Designing a nanobody against a halobacterial PRC-barrel protein

The target is a PRC-barrel domain containing protein from Halobacteria.

Target sequence: MPELTEDDVANAVVDGEGNRIGIVADVEDGTAYVDPADDLAGPLKTKLDWGADTKDTYPLRNDAIADVTDDEVRLRDEYVGH

Starting nanobody, numbered sequentially along its chain: QWQLVESGGGLVQAGGSLRLSCTASGFTFSSFVMGWYRQTAGNEREWVAFIKPDGRTNYADSVKGRFTISRDNAKNTVYLQMNSLKPEDTAVYYCAAIDTSRRGGSRSNFYWGQGTPVTVSS

The predicted pose of the binder on its target:
């Protein structure tokens, strides 16, 4: 159950290969809003539907999440930067 | 009211070290997530490091292993120890405090300091 709370703010978002791709900046109604890393790969942005450049943060779909730990929100294996 | 005041910036040679400080007043520091962002001219601010109230930390990959964030709740102060500095670390560094009780999809739940400039020369 990947339901997130405000306790997850500042947790790293980690892609399917273990790369840190962003940080949880806010949580609303169980949805993380991610402040992406400055070097986030374009293919991964596309897979996450984060293509709009007008936003500071992006909602992370819960179906993209494989695991939530005390420190990390880990994405499913298909979410990689290639 | 509330205030975040950064200090410790300056000019340093590549390979050198600096320690930034940010002192908070006017709110309950011990319950906030604290962090550092940086900004170069013409670019958006980008996150560098965060520290939770319980002391857990997260870093951008570009600084991991070189920078260390820490907090002293008794002094209402967050620190950024920057080692092995590179010219690409040149930026204005901003202290951030995050109010998790407020909703904000555009960083509106963030409180910002005025910034402290860091220049790393080659």
């Amino acid at each position: 159950m990947p339901e997130l709370t405000e306790d997850d703010v500042a947790n790293a978002v980690v892609d399917g290969e273990g790369n840190r791709i962003g940080i949880v900046a806010d949580v609303e109604d169980g949805t993380a809003y991610v402040d992406p890393a400055d070097d986030l790969a374009g293919p991964l942005k596309t897979k996450l539907d984060w293509g709009a450049d007008t936003k500071d943060t992006y909602p992370l779909r819960n179906d993209a999440i494989a695991d939530v730990t005390d420190d990390e929100v880990r994405l499913r294996d298909e979410y990689v930067g290639h | 009211q509330w205030q975040l005041v950064e200090s410790g910036g300056g000019l340093v040679q590549a390979g050198g070290s600096l320690r930034l400080s940010c002192t908070a007043s006017g709110f309950t520091f011990s319950s906030f997530v604290m962090g550092w962002y940086r900004q170069t001219a013409g670019n958006e601010r980008e996150w560098v490091a965060f520290i939770k109230p319980d002391g857990r930390t997260n870093y951008a990959d570009s600084v991991k292993g070189r920078f260390t964030i820490s907090r002293d709740n008794a002094k209402n102060t967050v620190y950024l120890q920057m080692n092995s500095l590179k010219p690409e670390d040149t930026a204005v560094y901003y202290c951030a405090a995050i109010d998790t009780s407020r909703r904000g999809g555009s960083r509106s739940n963030f409180y910002w300091g005025q910034g402290t400039p860091v220049t790393v020369s080659s």

All structures and binding outcomes here come from computation, and none has been measured.

Trial 1. What happens when the binder takes Arg56Gln/Ile98Val/Gly104Arg, spanning CDR2 and CDR3?

Prediction: The variant underperforms in silico, and the starting design remains the parent sequence. In the parent, Arg56 forms a salt bridge with target Asp71, Ile98 rests on target Val9, and the Gly104 backbone hydrogen-bonds to target Asp26. The variant cannot be placed reliably, so which loss matters is unknown.

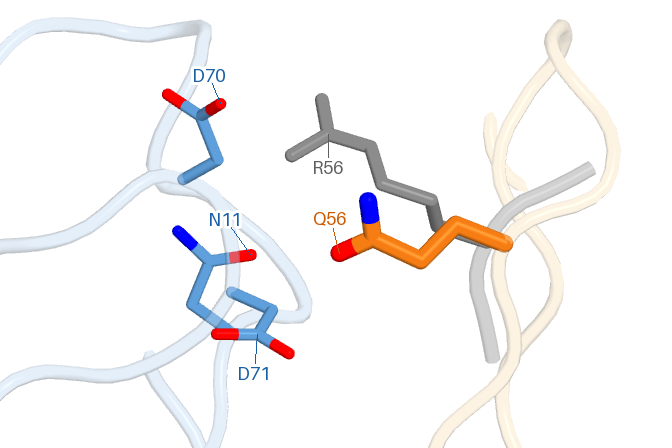
Arg56Gln beside target Asn11, Asp70 and Asp71, with the old side chain gray, the new one orange and target residues blue. Only one of the repeated predictions is pictured each time, with dashes for its possible hydrogen bonds; the discussion ignores those that don't recur across predictions.

Trial 2. How does Arg107Met, in the binder's CDR3, fare?

Prediction: It is predicted to be harmless, and the parent sequence stays. A salt bridge with target Asp35 gives way to packing against target Asp56 and Thr57, which suggests that a long neutral side chain can stand in for the charge.

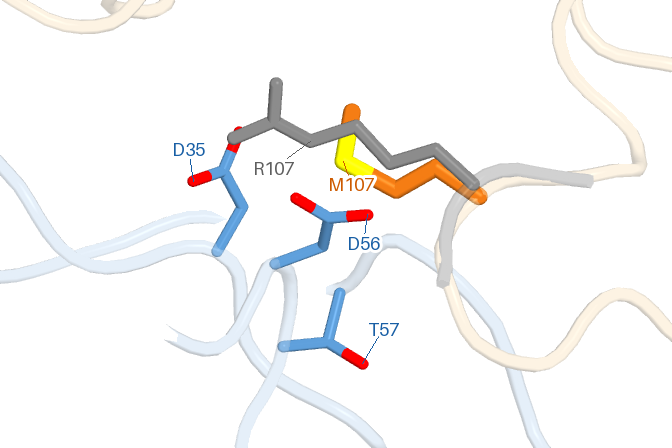
Arg107Met with target Asp35, Asp56 and Thr57.

Trial 3. What of Val33Pro/Thr57Glu/Asn58Val, across the binder's CDR1 and CDR2?

Prediction: This set outperforms in silico and becomes the parent sequence. Pro33 packs against target Ala10, which valine only grazed. Val58 gives up asparagine's hydrogen bonds to target Ala10 and Arg20 but still lies against target Asn11 and Ala12. Binder position 57 has no stable contact before or after, and binder Arg56 moves its salt bridge from target Asp71 to Asp70. Nonpolar contact with the alanines may help, but no single replacement can be credited.

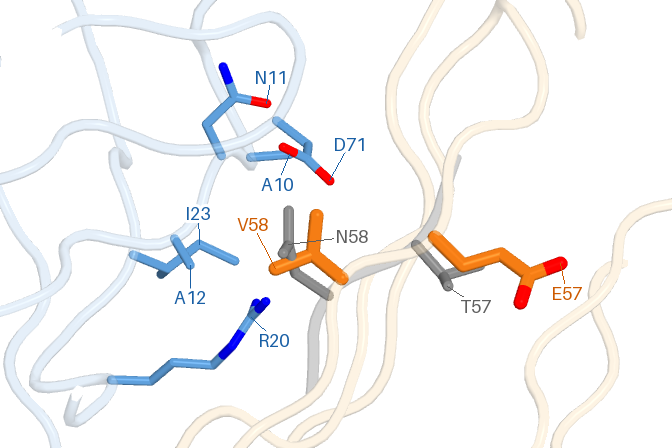
Asn58Val and Thr57Glu with target Ala10, Asn11, Ala12 and Arg20.

Trial 4. What follows from Lys52Ile/Val58Tyr/Phe110Trp, in the binder's CDR2 and CDR3?

Prediction: The variant underperforms badly in silico and is dropped. No dependable binding mode emerges. Isoleucine cannot supply the hydrogen bonds Lys52 makes to target Asn11 and the backbone of target Asp7 and Asp70. The other replacements add bulk where Val58 meets target Ala12 and Phe110 meets target Ala25. Any of these could contribute.

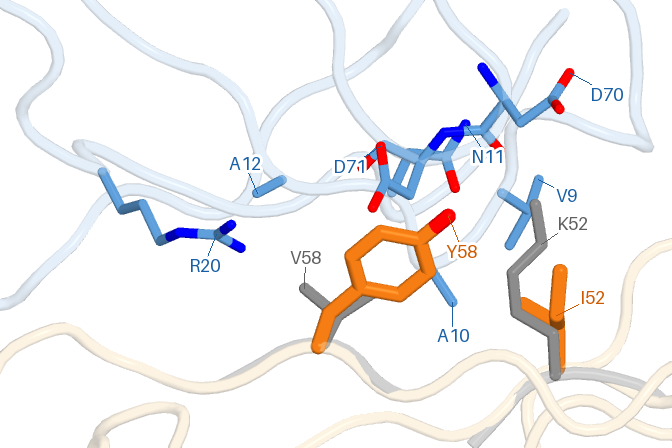
Val58Tyr and Lys52Ile, laid onto the earlier design's pose, with target Asn11, Ala12 and Asp70.

Trial 5. What does Thr100Tyr do in the binder's CDR3?

Prediction: It is predicted to be harmful and is not kept. Threonine sits against target Val9, while tyrosine also reaches target Glu6 and Asp26. However, the binder shifts, and its Arg56 loses the salt bridge with target Asp70. The ring seems to fit only at the expense of CDR2.

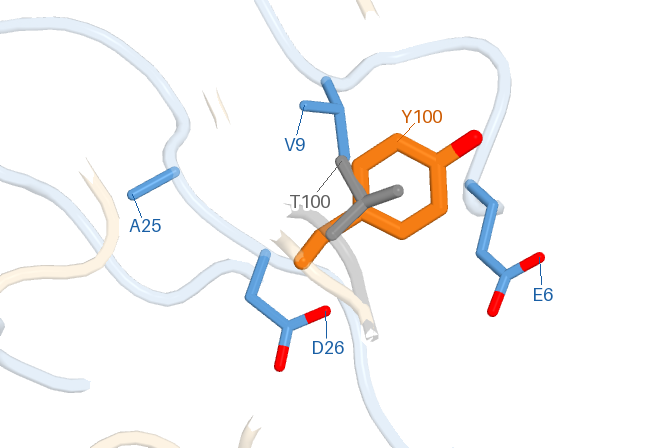
Thr100Tyr, with the old binder laid onto the new pose, beside target Glu6, Val9, Ala25 and Asp26.

Trial 6. And Phe50Trp, in the binder's CDR2?

Prediction: It underperforms the parent sequence in silico. Either ring covers target Ala10 and Ile23, and binder Arg103 even gains a salt bridge with target Asp26. The contacts do not explain the decline.

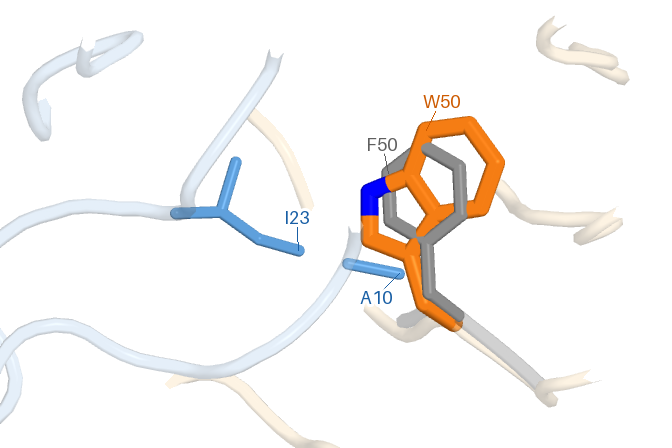
Phe50Trp with target Ala10 and Ile23.

Trial 7. How does the binder respond to Val58Tyr alone?

Prediction: The replacement is predicted to be very harmful and is discarded. Valine fits against target Asn11 and Ala12, whereas the tyrosine variant has no trustworthy placement, perhaps because the ring lacks room. This could account for trial 4, though it does not clear the other replacements made there.

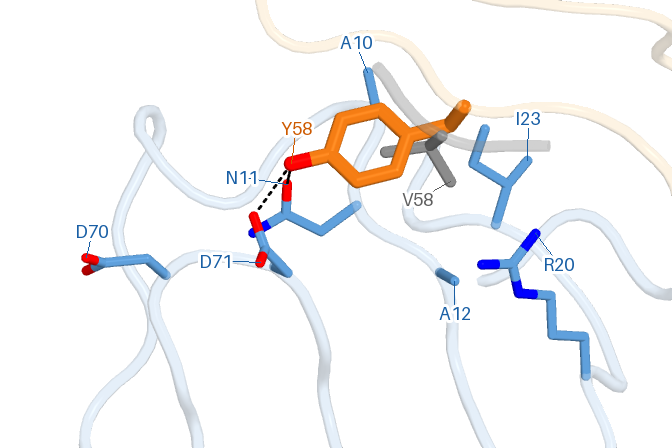
Val58Tyr with target Ala10, Asn11, Ala12 and Arg20.

Trial 8. What comes of Asp54Gly, in the binder's CDR2?

Prediction: It is predicted to be helpful and joins the parent sequence. Neither residue holds a lasting contact, and binder Val58 loses touch with target Asn11, so the contacts offer no explanation. Glycine may ease the loop's turn, or shedding a negative charge may suit this acidic target.

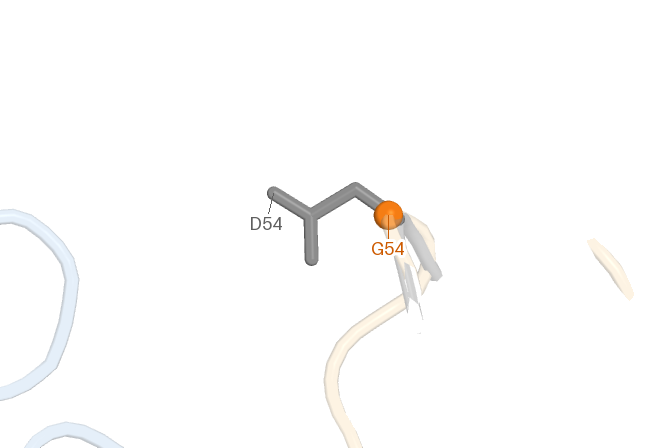
Asp54Gly, with no target residue near enough to draw.

Trial 9. How does Arg103Lys/Ser106His/Phe110Val, all in the binder's CDR3, compare?

Prediction: It underperforms in silico, leaving the parent sequence in place. Lys103 forms salt bridges with target Glu6 and Asp26, and His106 packs against target Tyr33 and Lys55, where the old residues hardly engaged the target. But Val110 scarcely reaches target Ala25, which phenylalanine covered, and binder Gly104 loses its hydrogen bond to target Asp26. These losses may outweigh the gains.

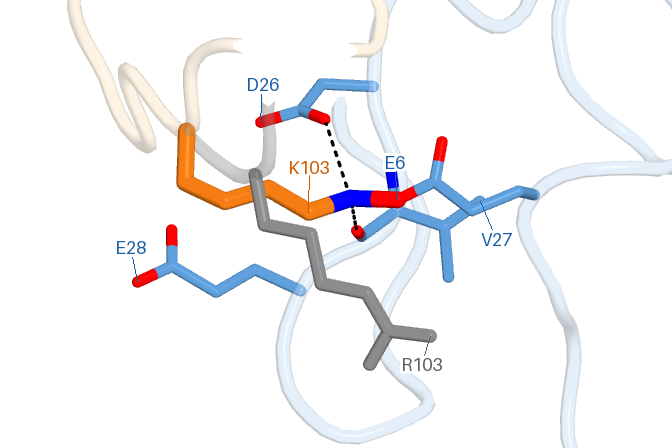
Arg103Lys with target Glu6, Asp26, Val27 and Glu28.

Trial 10. What if the binder's CDR2 and CDR3 receive Arg56Gly/Thr100Pro/Arg107Gly?

Prediction: The set is predicted to be very harmful and is left behind. The salt bridges from Arg56 to target Asp70 and from Arg107 to target Asp35 vanish, position 100 leaves target Val9, and the binder moves. Glycine and proline also alter backbone flexibility, so the causes cannot be separated.

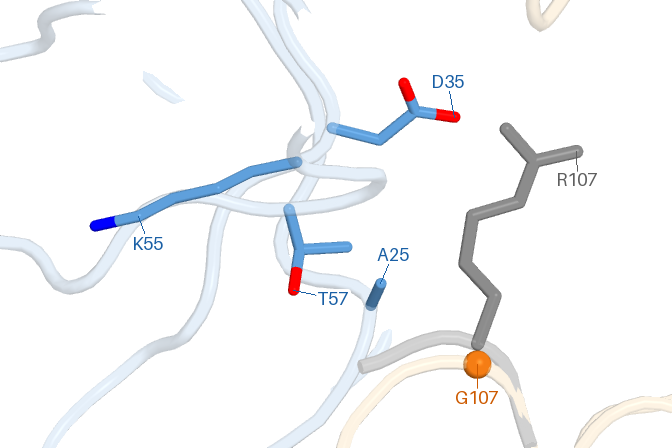
Arg107Gly with target Ala25, Asp35, Lys55 and Thr57.

Trial 11. Where does Tyr59Glu/Arg103Tyr, in the same binder loops, lead?

Prediction: The pair underperforms in silico and is not adopted. Position 59 keeps its hydrogen bond to target Arg20, which uses the binder's backbone. Tyr103 lies against target Val27 and Glu28, where arginine made only glancing contact, but binder Gly104 loses a hydrogen bond to target Glu28. Both replacements make the binder more negative, a possible cost on an acidic surface.

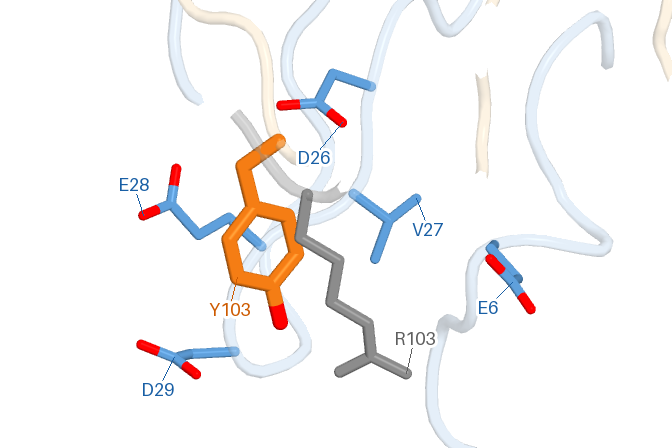
Arg103Tyr with target Asp26, Val27 and Glu28.

Trial 12. What about Arg103His/Gly105Tyr, in the binder's CDR3?

Prediction: This pair outperforms in silico and gives the new parent sequence. Arginine only brushed target Asp26 and Glu28. His103 packs against both and hydrogen-bonds to target Asp26 and the backbone of target Val27. Tyr105, like the glycine before it, makes little contact, while binder Ser106 gains a backbone hydrogen bond to target Thr57. The contacts point to histidine's compact polar ring, although its effect is not isolated.

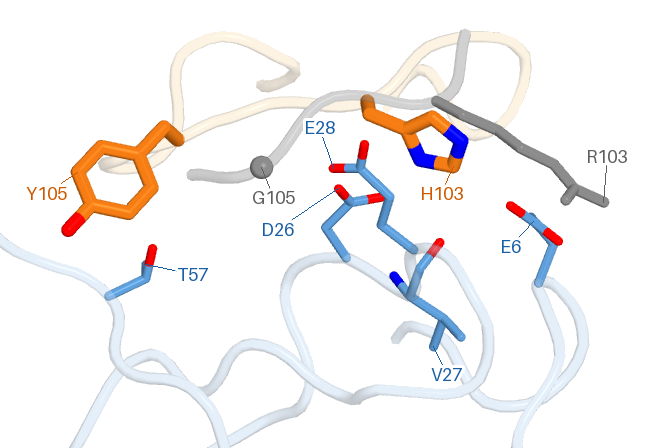
Arg103His and Gly105Tyr with target Asp26, Val27, Glu28 and Thr57.

Trial 13. How does the binder's CDR2 take Phe50Glu/Glu57Gln/Tyr59Gln?

Prediction: The variant underperforms the parent sequence by a wide margin in silico. It yields no reliable complex. Binder Glu57 and Tyr59 were at the fringe of the interface, so suspicion falls on exchanging Phe50 for a charge beside nonpolar target Ala10 and Ile23. That remains an inference.

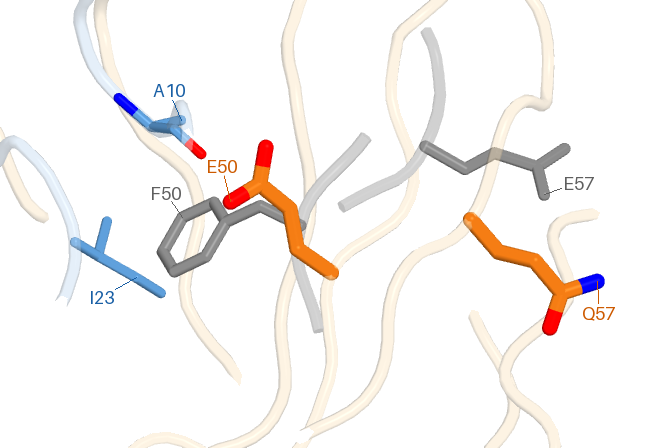
Phe50Glu and Glu57Gln with target Ala10 and Ile23.

Trial 14. What is the effect of Asn109Asp, in the binder's CDR3?

Prediction: It is predicted to be very harmful and is rejected. Asparagine hydrogen-bonds to the backbone of target Ala25, while aspartate finds no stable partner. Binder Glu44 also loses its packing against target Thr54 and Lys55. Aspartate has nearly the same shape but lacks the amide's hydrogen-bond donor and brings negative charge near target Asp26, which plausibly explains the drop.

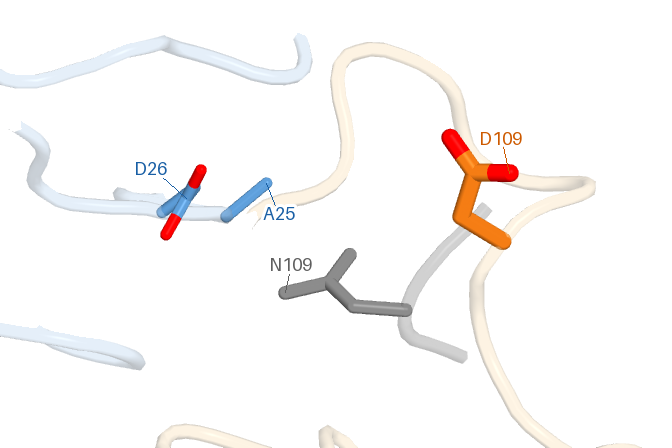
Asn109Asp with target Ala25 and Asp26.

Trial 15. And His103Asp, in the same binder loop?

Prediction: It underperforms severely in silico, so histidine stays. The hydrogen bonds to target Asp26 and Val27 disappear, and the new carboxylate sits close to target Glu28. Binder Ser106 and Asn109 lose hydrogen bonds too, suggesting that repulsion unsettles much of the loop.

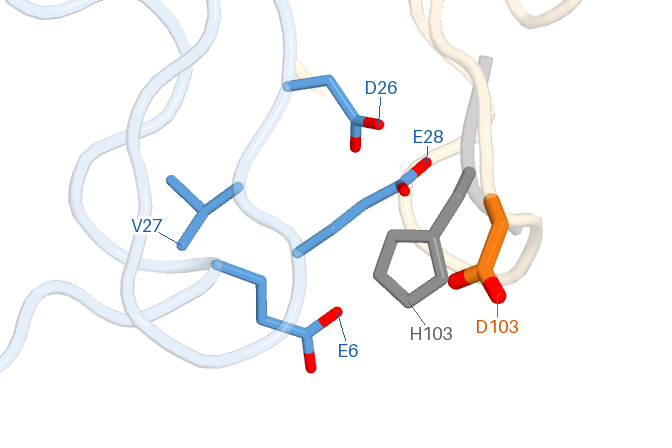
His103Asp with target Glu6, Asp26, Val27 and Glu28.

Trial 16. What does Gly104Gln/Asn109Asp do to the binder?

Prediction: Together these CDR3 replacements are predicted to be very harmful, and neither is kept. Gln104 retains the backbone hydrogen bond to target Asp26 and adds packing there, but Asp109 again lets go of target Ala25. Given trial 14, the aspartate is probably enough to explain the result.

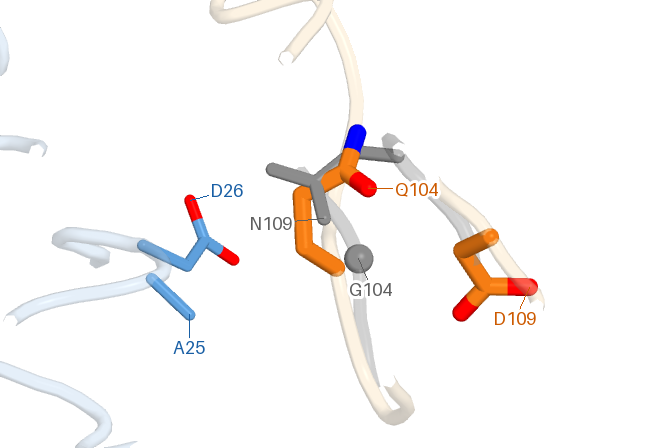
Gly104Gln and Asn109Asp with target Ala25 and Asp26.

Trial 17. How does Val58Asn/His103Arg/Ser106Arg, in the binder's CDR2 and CDR3, turn out?

Prediction: In silico it underperforms the parent sequence. Asn58 still touches target Ala12 and adds hydrogen bonds to the backbone of target Ala10 and Asp71. Arg103 trades histidine's hydrogen bonds for a salt bridge with target Glu28, and Arg106 trades serine's for salt bridges with target Asp53 and Asp56. These polar contacts may not repay the cost of displacing water.

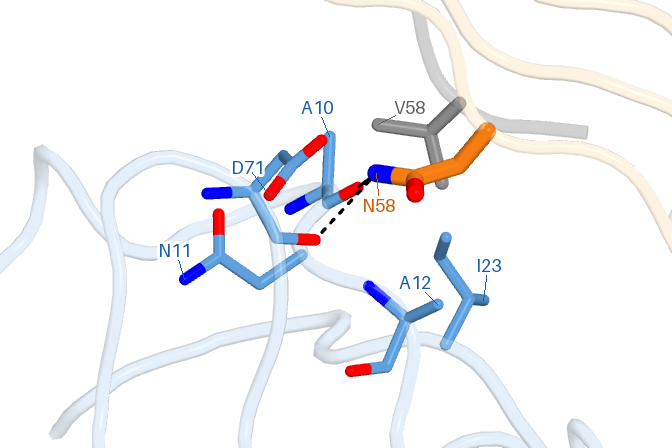
Val58Asn with target Ala10, Asn11, Ala12 and Asp71.

Trial 18. What happens with Tyr105Thr, in the binder's CDR3?

Prediction: It is predicted to be harmless, and the parent sequence keeps tyrosine. Both side chains merely skim target Thr57. The ring appears dispensable, which supports histidine as the main contributor in trial 12 without proving it.

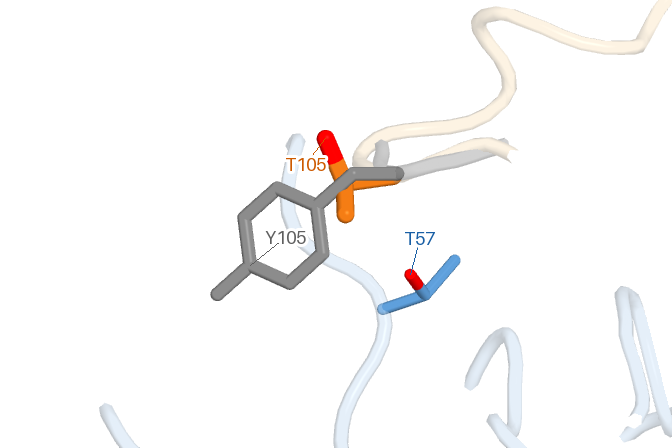
Tyr105Thr with target Thr57.

Trial 19. What results from His103Arg/Ser106Arg/Arg107Phe, in the binder's CDR3?

Prediction: The variant roughly matches the parent sequence in silico and does not replace it. The new arginines form the same salt bridges as in trial 17. Phe107 exchanges the salt bridge with target Asp35 for packing against target Asp35, Lys55 and Thr57. Comparing the two trials suggests that Asn58 is a liability, that Phe107 compensates for a loss, or both.

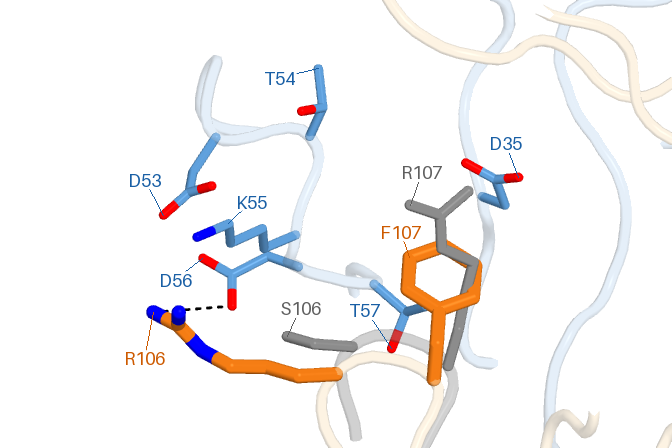
Arg107Phe and Ser106Arg with target Asp35, Asp53, Lys55, Asp56 and Thr57.

The best design overall is that of trial 12, carrying Val33Pro/Asp54Gly/Thr57Glu/Asn58Val/Arg103His/Gly105Tyr. It far outperforms the starting nanobody in silico, and its interface is predicted with moderate confidence.

Final sequence: QWQLVESGGGLVQAGGSLRLSCTASGFTFSSFPMGWYRQTAGNEREWVAFIKPGGREVYADSVKGRFTISRDNAKNTVYLQMNSLKPEDTAVYYCAAIDTSRHGYSRSNFYWGQGTPVTVSS

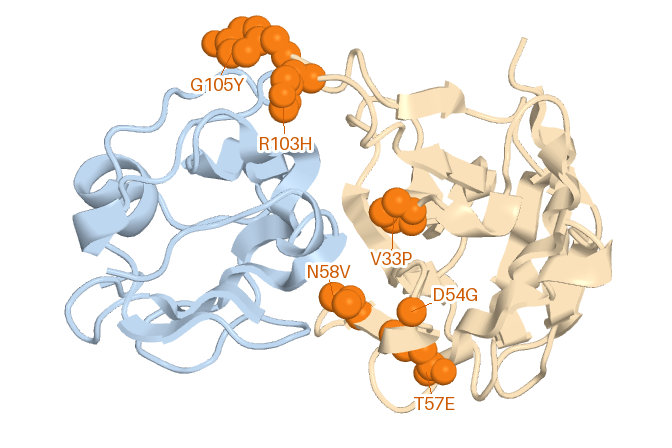
The whole final complex, with the target pale blue, the binder pale orange and side chains that differ from the start as orange spheres.

What, then, does this target want from a binder? The predictions favor closely fitted packing on its nonpolar patches. Binder Pro33 and Phe50 cover target Ala10, and Phe50 joins framework Trp47 over target Ile23. A small nonpolar Val58 meets target Ala12, Ile98 and Thr100 meet target Val9, and Phe110 meets target Ala25.

Around that packing, they favor well-placed hydrogen-bond donors: binder His103 toward target Asp26 and Val27, and a neutral Asn109 amide toward the backbone of target Ala25. Binder Lys52 and Arg56 bring positive charge to the region of target Asp70, although neither is tested alone. Glycine is preferred to aspartate at binder position 54, while position 105 tolerates threonine and position 107 methionine.

The predictions weigh against added aromatic bulk at binder positions 50, 58 and 100, and against acidic side chains at 103, 109 and probably 50. They also give no reason to pursue new salt bridges at the expense of existing packing and hydrogen bonds.